The starting design is a 64-residue helical minibinder modelled against a SnoaL-like domain-containing protein from leotiomyceta. All structures and binding outcomes here come from computation, and none has been measured.

Target sequence: MSLPASLPGLTTREAITDCVYRCVNAFDTNDLSLLNTSITEDGVLDLNGKIMRGRSAIQAECFDVVAKLDTTHFVTNVRVNIIDHEAPEPSKAAISATTLAQHYRSGQGTKPDATRYLTGAHYYIDAVRDEKDGLWKAKYWKLKVVWTEGDMGVITGN

Starting design: GLTRNELEERYLELFMRASDGEITEEEFEERAYELVSEYLGDGASDEEIEAEIEELDRAVAALI

Co-folded model of the target and the binder:
């Protein structure tokens, strides 16, 4: 069962915030279709200065690596800056947030003493509303890692 | 010699310093090459070193 991309009854700020939640939920549930609802076709993922341009690169270089793992991403301290707040239907926003992400190798997340990799990071997202489906999507998503703990081999496959 | 985990940690540190502007991209590339060369040891070819750097780059791109 996949998560719905569209949720009825959201306020504008909730709809903008849902862009971030759709994206991280897509990673945690290995749902590419949901991911593609959260990032524009030409969107950019900037992970610690590593630039991935477009959905194809993001899928191949990031999503396919991480989404197969046993993960949970927790996003907090979300602040939404609606850039065109005076417009009757705003279409541009900047989002900042903090994330805590736990990673285990696929299938290992419930095993005692499983090797893990934990990251603490800041997100900075430029989001736009897509007129075709009415969903807010990241056009530029920057993640800056602040700290890590554990074994990076969980990510690298070692 | 370096363990795999030590290599990965050192590579991430260099990458973050370059991202923060503490070192230049050229300095990063030089130090990354030296680090991977040390890990792989004597006799490693440029092709082998570059392949390992590519693997480490994929790891950094997956830190979400």
């Amino acid at each position: 069962m996949s998560l719905p991309a569209s949720l009825p009854g959201l306020t504008t700020r909730e709809a903008i915030t849902d862009c971030v939640y759709r994206c991280v939920n897509a990673f945690d549930t290995n749902d590419l279709s949901l991911l593609n609802t959260s990032i524009t076709e030409d969107g950019v993922l900037d992970l610690n200065g590593k630039i991935m341009r477009g959905r194809s690169a993001i899928q191949a270089e990031c999503f396919d690596v991480v989404a197969k793992l046993d993960t949970t991403h927790f996003v907090t301290n979300v602040r939404v800056n609606i850039i065109d707040h005076e417009a009757p239907e705003p279409s541009k926003a900047a989002i900042s947030a903090t994330t805590l992400a736990q990673h285990y190798r696929s299938g290992q997340g419930t095993k005692p003493d499983a090797t893990r990799y934990l990251t603490g990071a800041h997100y900075y997202i430029d989001a736009v509303r897509d007129e075709k489906d009415g969903l807010w999507k990241a056009k530029y998503w920057k993640l800056k890692v602040v700290w890590t703990e554990g074994d990076m081999g969980v990510i690298t496959g070692n | 010699g370096l363990t795999r985990n030590e290599l990965e940690e050192r590579y991430l540190e260099l990458f973050m310093r370059a991202s923060d502007g503490e070192i230049t991209e050229e300095e990063f590339e030089e130090r990354a090459y030296e680090l991977v060369s040390e890990y792989l040891g004597d006799g490693a070819s440029d092709e082998e070193i570059e392949a390992e750097i590519e693997e480490l780059d994929r790891a950094v791109a997956a830190l979400i």

The binder's first helix lies along the target, with Glu8 hydrogen bonding to target Thr156 and Asn158, Phe15 resting on target Asn48, Gly49 and Lys50, and Asp20 forming a salt bridge with target Lys144. Its third helix meets target Lys50, Met52, Val65 and Thr156. Its last residue, Ile64, sits in a pocket lined by target Phe27, Cys62, Val66, Trp141 and Leu143.

Each design is compared with the working design, the best so far, which is initially the starting design. All mutations are in the binder.

## Design 1: position 62

What does A62L, in the third helix, do to predicted binding?

It stays about the same. Alanine touches only target Val65, while leucine also reaches Val66 and Ile155, but the added nonpolar contact brings no clear benefit here. The mutation is not kept.

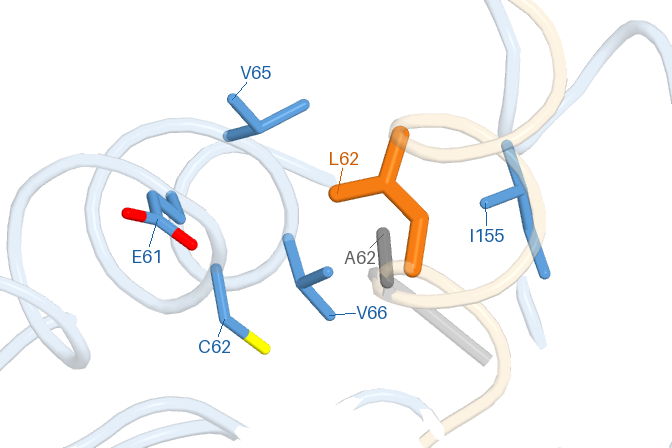
A62L near target Val65, Val66 and Ile155, with the old side chain gray, the new one orange and target residues blue. In every panel, a dashed line is a polar contact in that particular model; the text counts only contacts that most of the models share.

## Design 2: position 64

How does I64F, at the binder's C-terminus, fare?

Predicted binding is much stronger, and this becomes the working design. Phenylalanine keeps the backbone hydrogen bonds to target His73 and His103. It gives up target Val66 but adds packing against Val24, Leu45, Leu47 and His73, suggesting that the ring fills this largely hydrophobic pocket better than isoleucine. Elsewhere, binder Asn5 and Leu12 gain contact with target Met152.

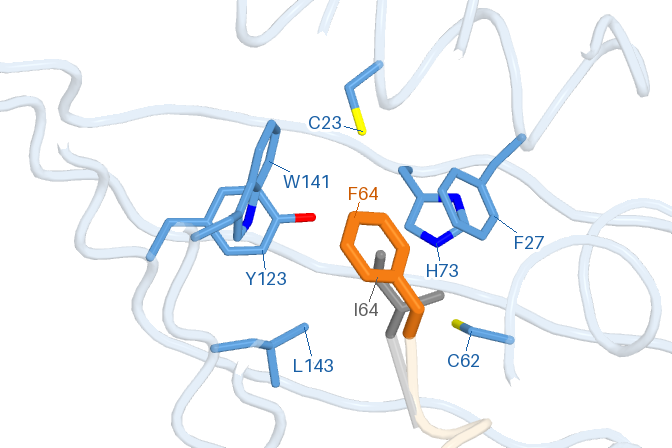
I64F among target Phe27, His73, Trp141 and Leu143.

## Design 3: position 12

What follows from L12I, in the first helix?

It is expected to reduce affinity sharply and is dropped. Both isomers pack on target Met152, though binder Asn5 loses its hydrogen bond to that residue's backbone. Isoleucine branches closer to the main chain and may sit less comfortably in the helix, but the contacts hardly explain so large a loss.

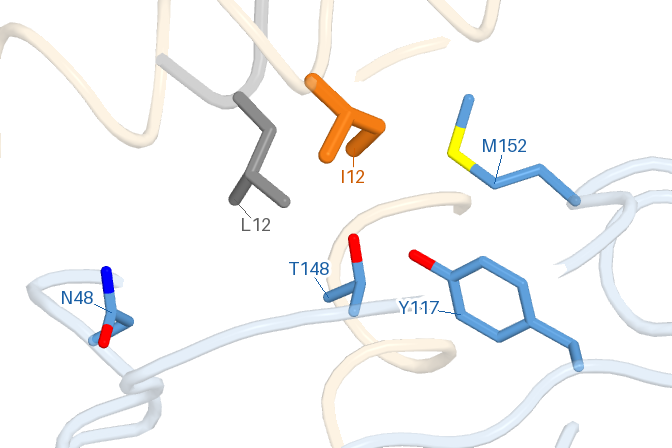
L12I beside target Asn48 and Met152.

## Design 4: positions 8, 16, 58 and 60

What is the combined effect of E8D/M16L/R58K/V60I?

The predicted effect is neutral, and none is kept. The shorter binder Asp8 loses the hydrogen bonds to target Thr156 and Asn158, and Leu16 keeps target Asn48 but loses Val145. Binder Lys58 and Ile60 only graze the target. Either the lost contacts matter little or the mutations offset one another.

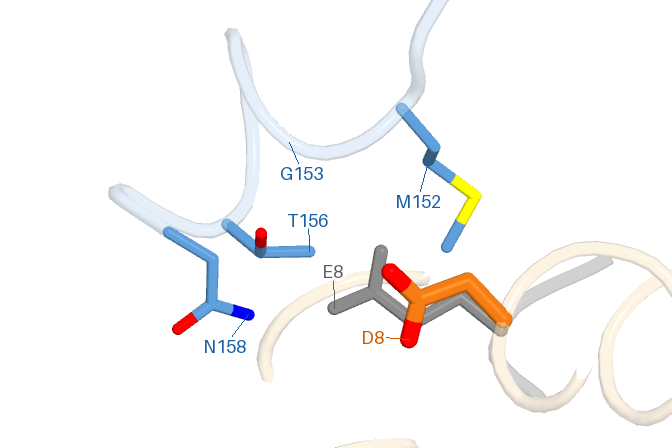
E8D near target Met152, Thr156 and Asn158.

## Design 5: positions 15, 57, 62 and 63

How does the binder respond to F15D/D57T/A62V/L63F?

Predicted binding is far weaker, and the set is discarded. The binder can no longer be placed reliably, so its new contacts are unknown. Previously, binder Phe15 covered target Asn48 through Lys50, and Leu63 lay against target Met152 and Ile155. A charge replacing the first or extra bulk at the second could be disruptive, but no mutation can be singled out.

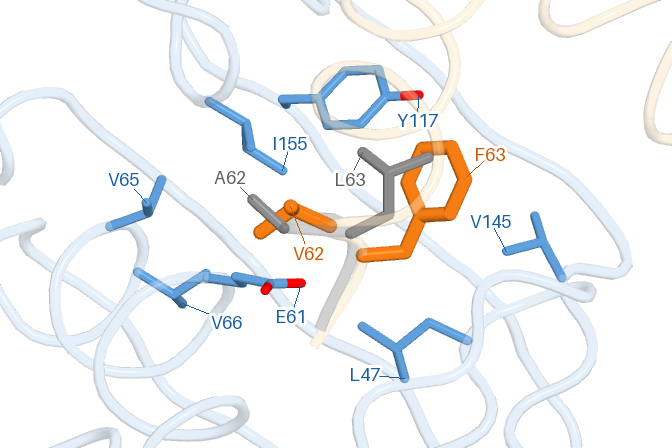
L63F and A62V with target Val65, Tyr117 and Ile155.

## Design 6: position 61

What happens with A61F, in the third helix?

Predicted binding is weaker, so alanine stays. The methyl group fits against target Lys50 and Met52, whereas the ring retains only Lys50, and binder Asn5 loses its backbone hydrogen bond to target Met152. The site probably favors a small side chain.

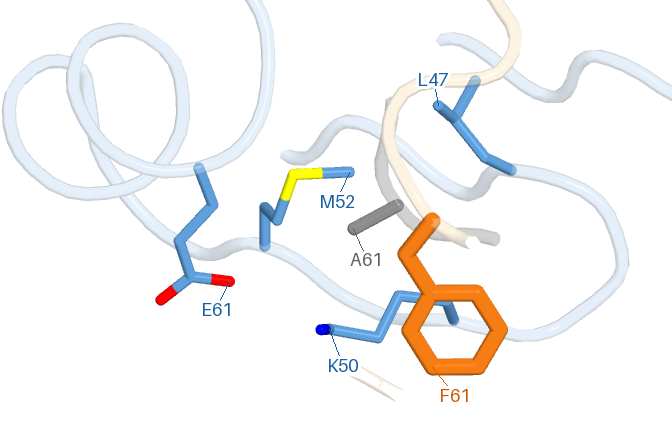
A61F beside target Lys50 and Met52.

## Design 7: position 59

How does A59I affect the interface?

Its predicted effect is negative, and it is set aside. Isoleucine packs on target Thr156 just as alanine does, gaining no new partner, while binder Asn5 and Glu8 both lose contact with target Met152. The added bulk may displace the first helix.

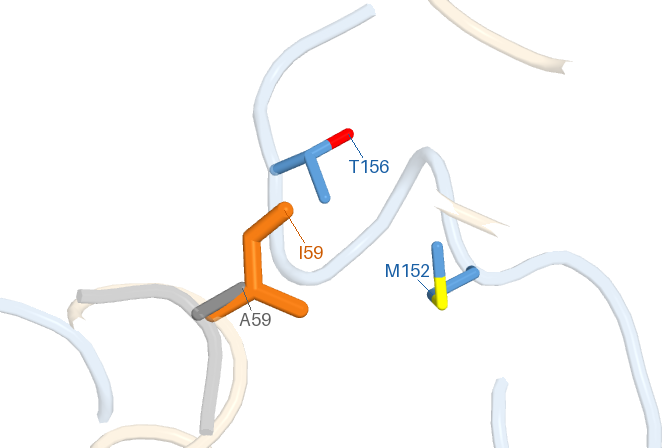
A59I near target Met152 and Thr156.

## Design 8: position 62

What does A62L do with binder Phe64 in place?

This time it is expected to enhance affinity, and it joins the working design. Leucine again extends from target Val65 to Val66 and Ile155. Binder Ile64 used to touch target Val66 and Phe64 does not, so leucine may now cover surface left vacant. A mutation's value can depend on its neighbors.

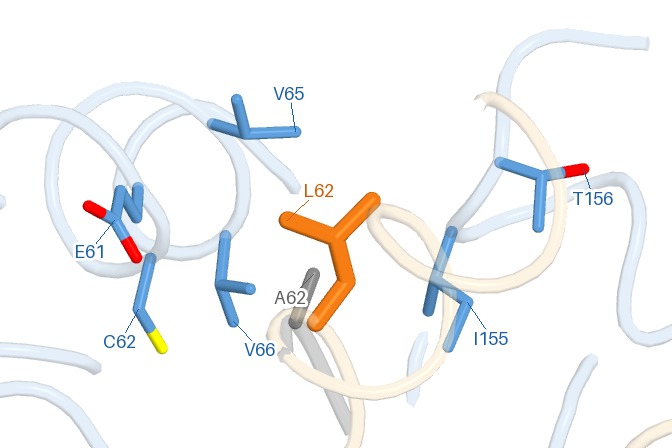
A62L against target Val65, Val66 and Ile155.

## Design 9: position 62

What comes of L62N?

Predicted binding becomes much weaker, so leucine remains. Asparagine touches target Val65 but loses Val66 and Ile155, and binder Asp57 loses a salt bridge to target Lys50. Alanine has similarly limited reach, so the likely extra cost is a polar amide on a nonpolar patch.

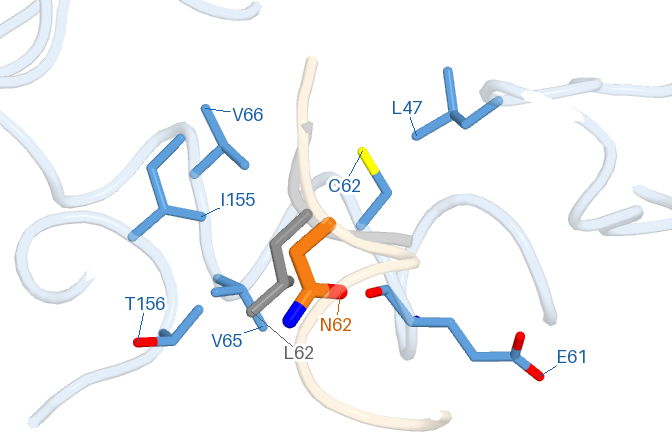
L62N near target Val65, Val66 and Ile155.

## Design 10: position 20

How does D20A, in the first helix, turn out?

It is expected to reduce affinity and is not adopted. Aspartate pairs with the positive charge of target Lys144, while alanine makes no lasting contact. The salt bridge appears to contribute.

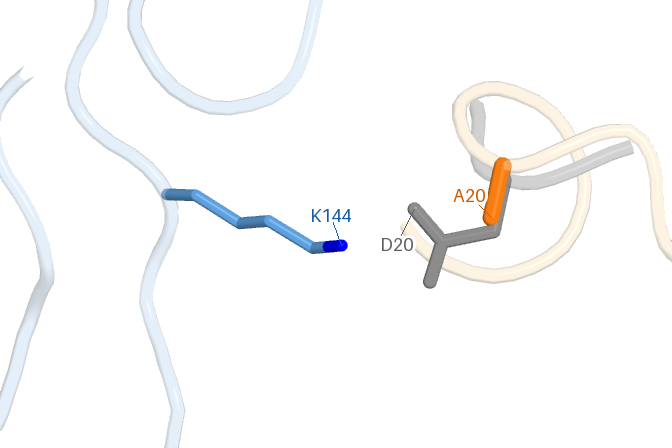
D20A opposite target Lys144.

## Design 11: position 20

And what about D20Q?

The predicted effect is strongly negative, and aspartate stays. Neutral glutamine forfeits the salt bridge to target Lys144 and merely brushes Val145. Binder Phe15 also loses target Gly49 and Lys50, a wider disturbance that may explain why glutamine costs more than alanine.

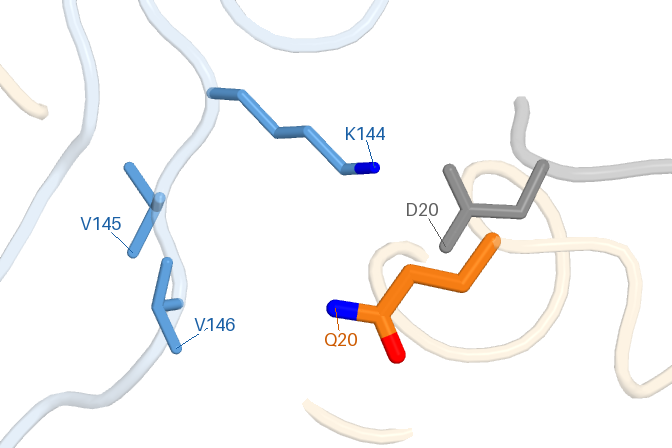
D20Q near target Lys144 and Val145.

## Design 12: position 19

What does S19D do, one residue earlier in the helix?

Predicted binding is stronger, and the working design takes up the mutation. Serine hydrogen bonds to the backbone of target Asn48. Aspartate instead packs on target Asn48 and Gly49 and forms a salt bridge with Lys142. The neighboring binder aspartates now each face a target lysine, which plausibly accounts for the gain.

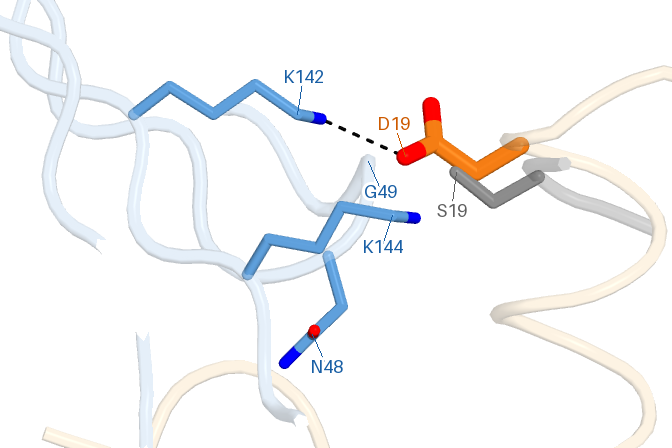
S19D with target Asn48, Gly49 and Lys142.

## Design 13: position 61

What is the result of A61S?

Little changes in predicted binding, so it is not retained. Serine stays against target Met52 and trades contact with Lys50 for target Glu61. Unlike phenylalanine, it seems small enough to be tolerated.

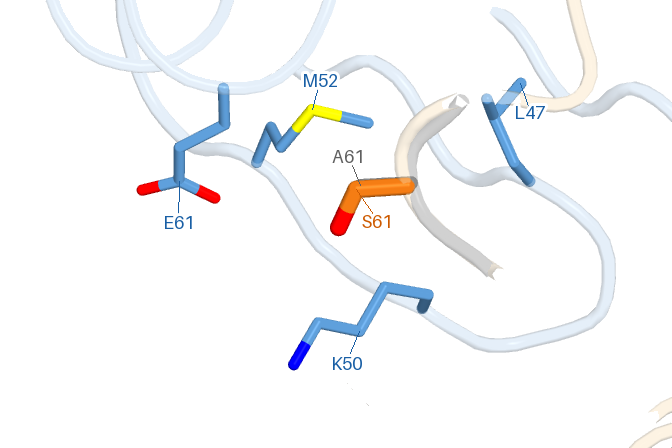
A61S among target Lys50, Met52 and Glu61.

## Design 14: positions 4, 5, 8 and 60

Where does R4Y/N5S/E8R/V60I lead?

Together these mutations are expected to reduce affinity, and they are dropped. Binder Arg8 keeps the hydrogen bonds of Glu8 and adds a salt bridge to target Asp151, but Ser5 loses the hydrogen bond to the backbone of target Met152. Binder Tyr4 and Ile60 keep the old partners, while Asp57 loses its salt bridge to target Lys50. One new charge pair does not ensure a net gain.

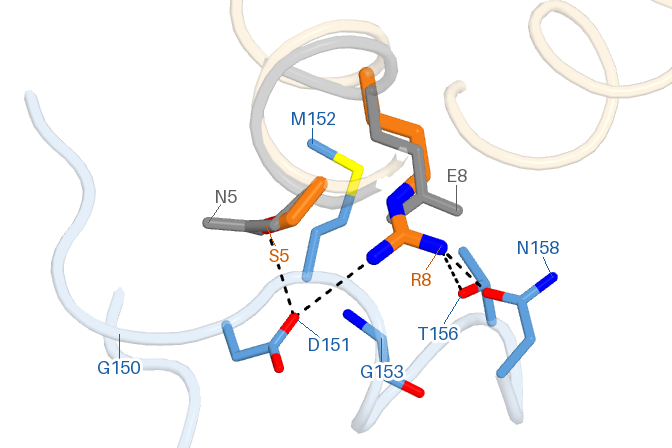
E8R and N5S near target Asp151, Met152 and Thr156.

## Design 15: position 19

What happens when D19K reverses the charge?

Predicted binding is weaker, and aspartate is retained. Lysine loses the salt bridge to target Lys142 and the packing on Asn48, keeping only Gly49. With serine also ranking below aspartate, this lysine-bearing stretch of the target appears to prefer an acid.

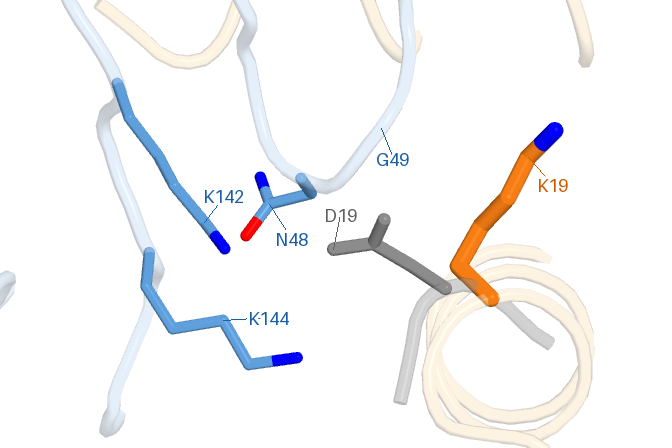
D19K near target Gly49, Lys142 and Lys144.

## Design 16: positions 8, 20, 57 and 62

How does E8L/D20N/D57E/L62I compare?

Its predicted effect is strongly negative, and none carries forward. Binder Leu8 cannot hydrogen bond to target Thr156 and Asn158, Asn20 offers target Lys144 only a hydrogen bond, and Glu57 loses the salt bridge to target Lys50. Binder Ile62 trades target Val66 for Thr156. Losing the charge at position 20 fits the earlier results, though the blame cannot be divided.

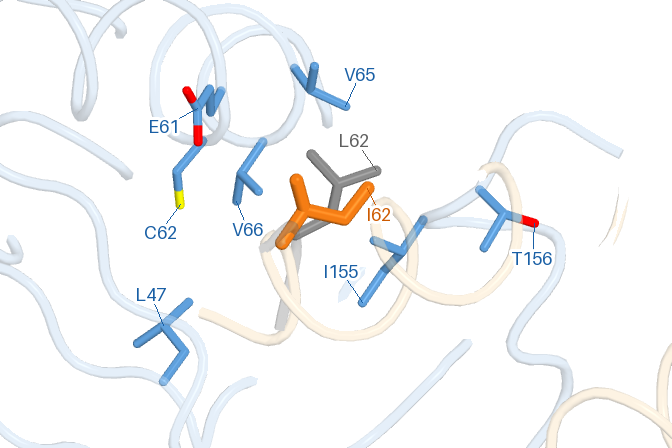
L62I beside target Val65, Val66, Ile155 and Thr156.

## Design 17: positions 9, 15, 61 and 62

What does E9Q/F15Y/A61S/L62A bring?

The combination is expected to enhance affinity and becomes the working design. Binder Gln9 hydrogen bonds to target Tyr117 and Thr148, which glutamate only skimmed. Binder Tyr15 keeps target Gly49 and Lys50 but leaves Asn48, and Ser61 adds a hydrogen bond to target Glu61. Binder Ala62 gives up target Val66 and Ile155. The new polar contacts may outweigh that loss, but the gain belongs to the set.

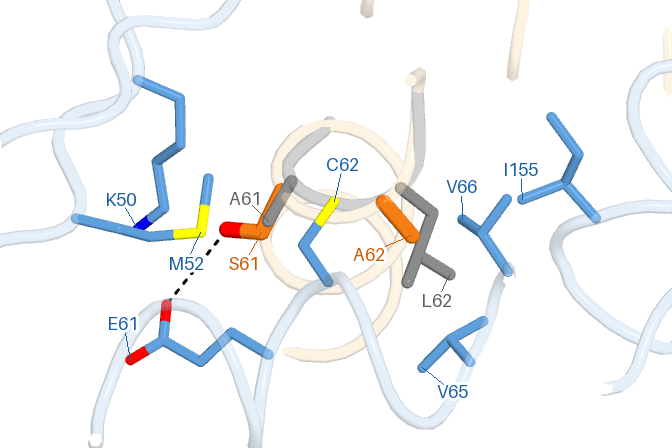
L62A and A61S near target Met52, Glu61 and Val65.

## Design 18: position 60

What does V60I do alone?

Predicted binding is essentially unchanged, and valine stays. Both side chains rest on target Lys50, and the extra carbon finds no new partner.

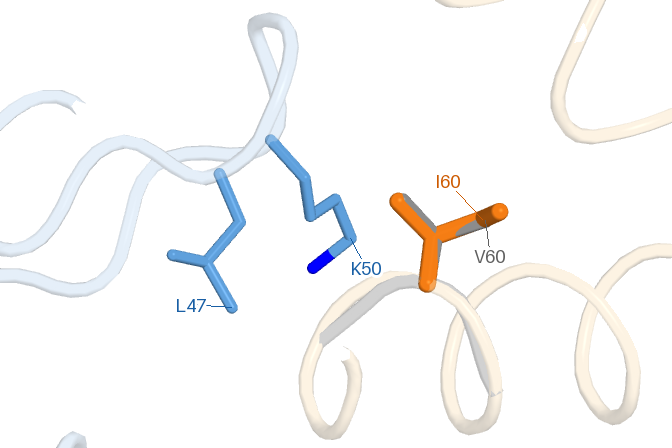
V60I near target Leu47 and Lys50.

## Design 19: position 61

What follows from reverting with S61A?

The predicted effect is neutral, so serine remains. Alanine still packs on target Lys50 and Met52 but lacks the hydrogen bond to target Glu61. That bond therefore seems to add little, pointing to the other mutations as the source of design 17's gain.

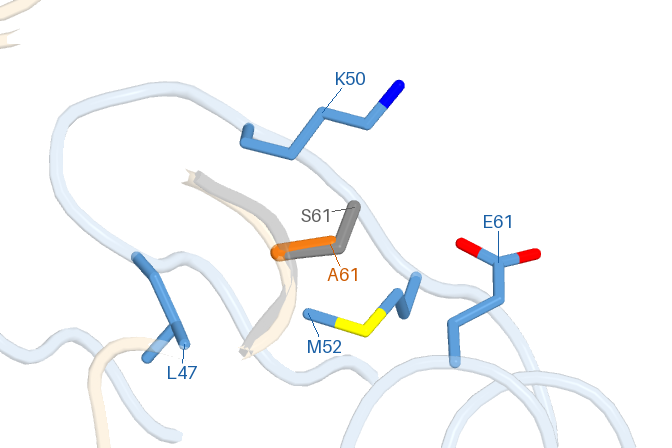
S61A beside target Lys50, Met52 and Glu61.

## What this target wants

Design 17 is the best overall, carrying E9Q/F15Y/S19D/A61S/I64F. Its interface is modelled with confidence, and its predicted binding is far stronger than the starting design's.

Final design: GLTRNELEQRYLELYMRADDGEITEEEFEERAYELVSEYLGDGASDEEIEAEIEELDRAVSALF

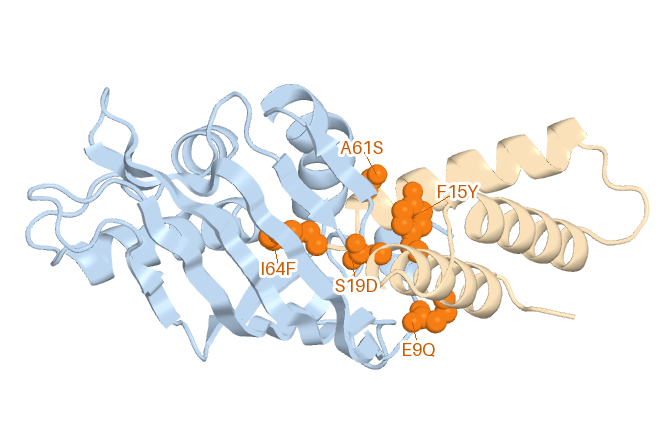
The final complex, with the target pale blue, the binder pale orange and side chains that differ from the start as orange spheres.

The predictions most clearly favor phenylalanine at binder position 64, filling the pocket around target Phe27, Trp141 and Leu143, and aspartates at 19 and 20, facing target Lys142 and Lys144. They prefer leucine to isoleucine at binder position 12, against target Met152. Binder Gln9 and Tyr15 belong to a favored combination, though neither is tested alone.

In the binder's third helix, the predictions favor alanine at 59, alanine or serine at 61, and leucine or alanine at 62, depending on the surrounding sequence. Position 60 accepts valine or isoleucine. They argue against bulk at 59 or 61, a polar amide at 62, a positive charge at 19 and loss of the negative charge at 20.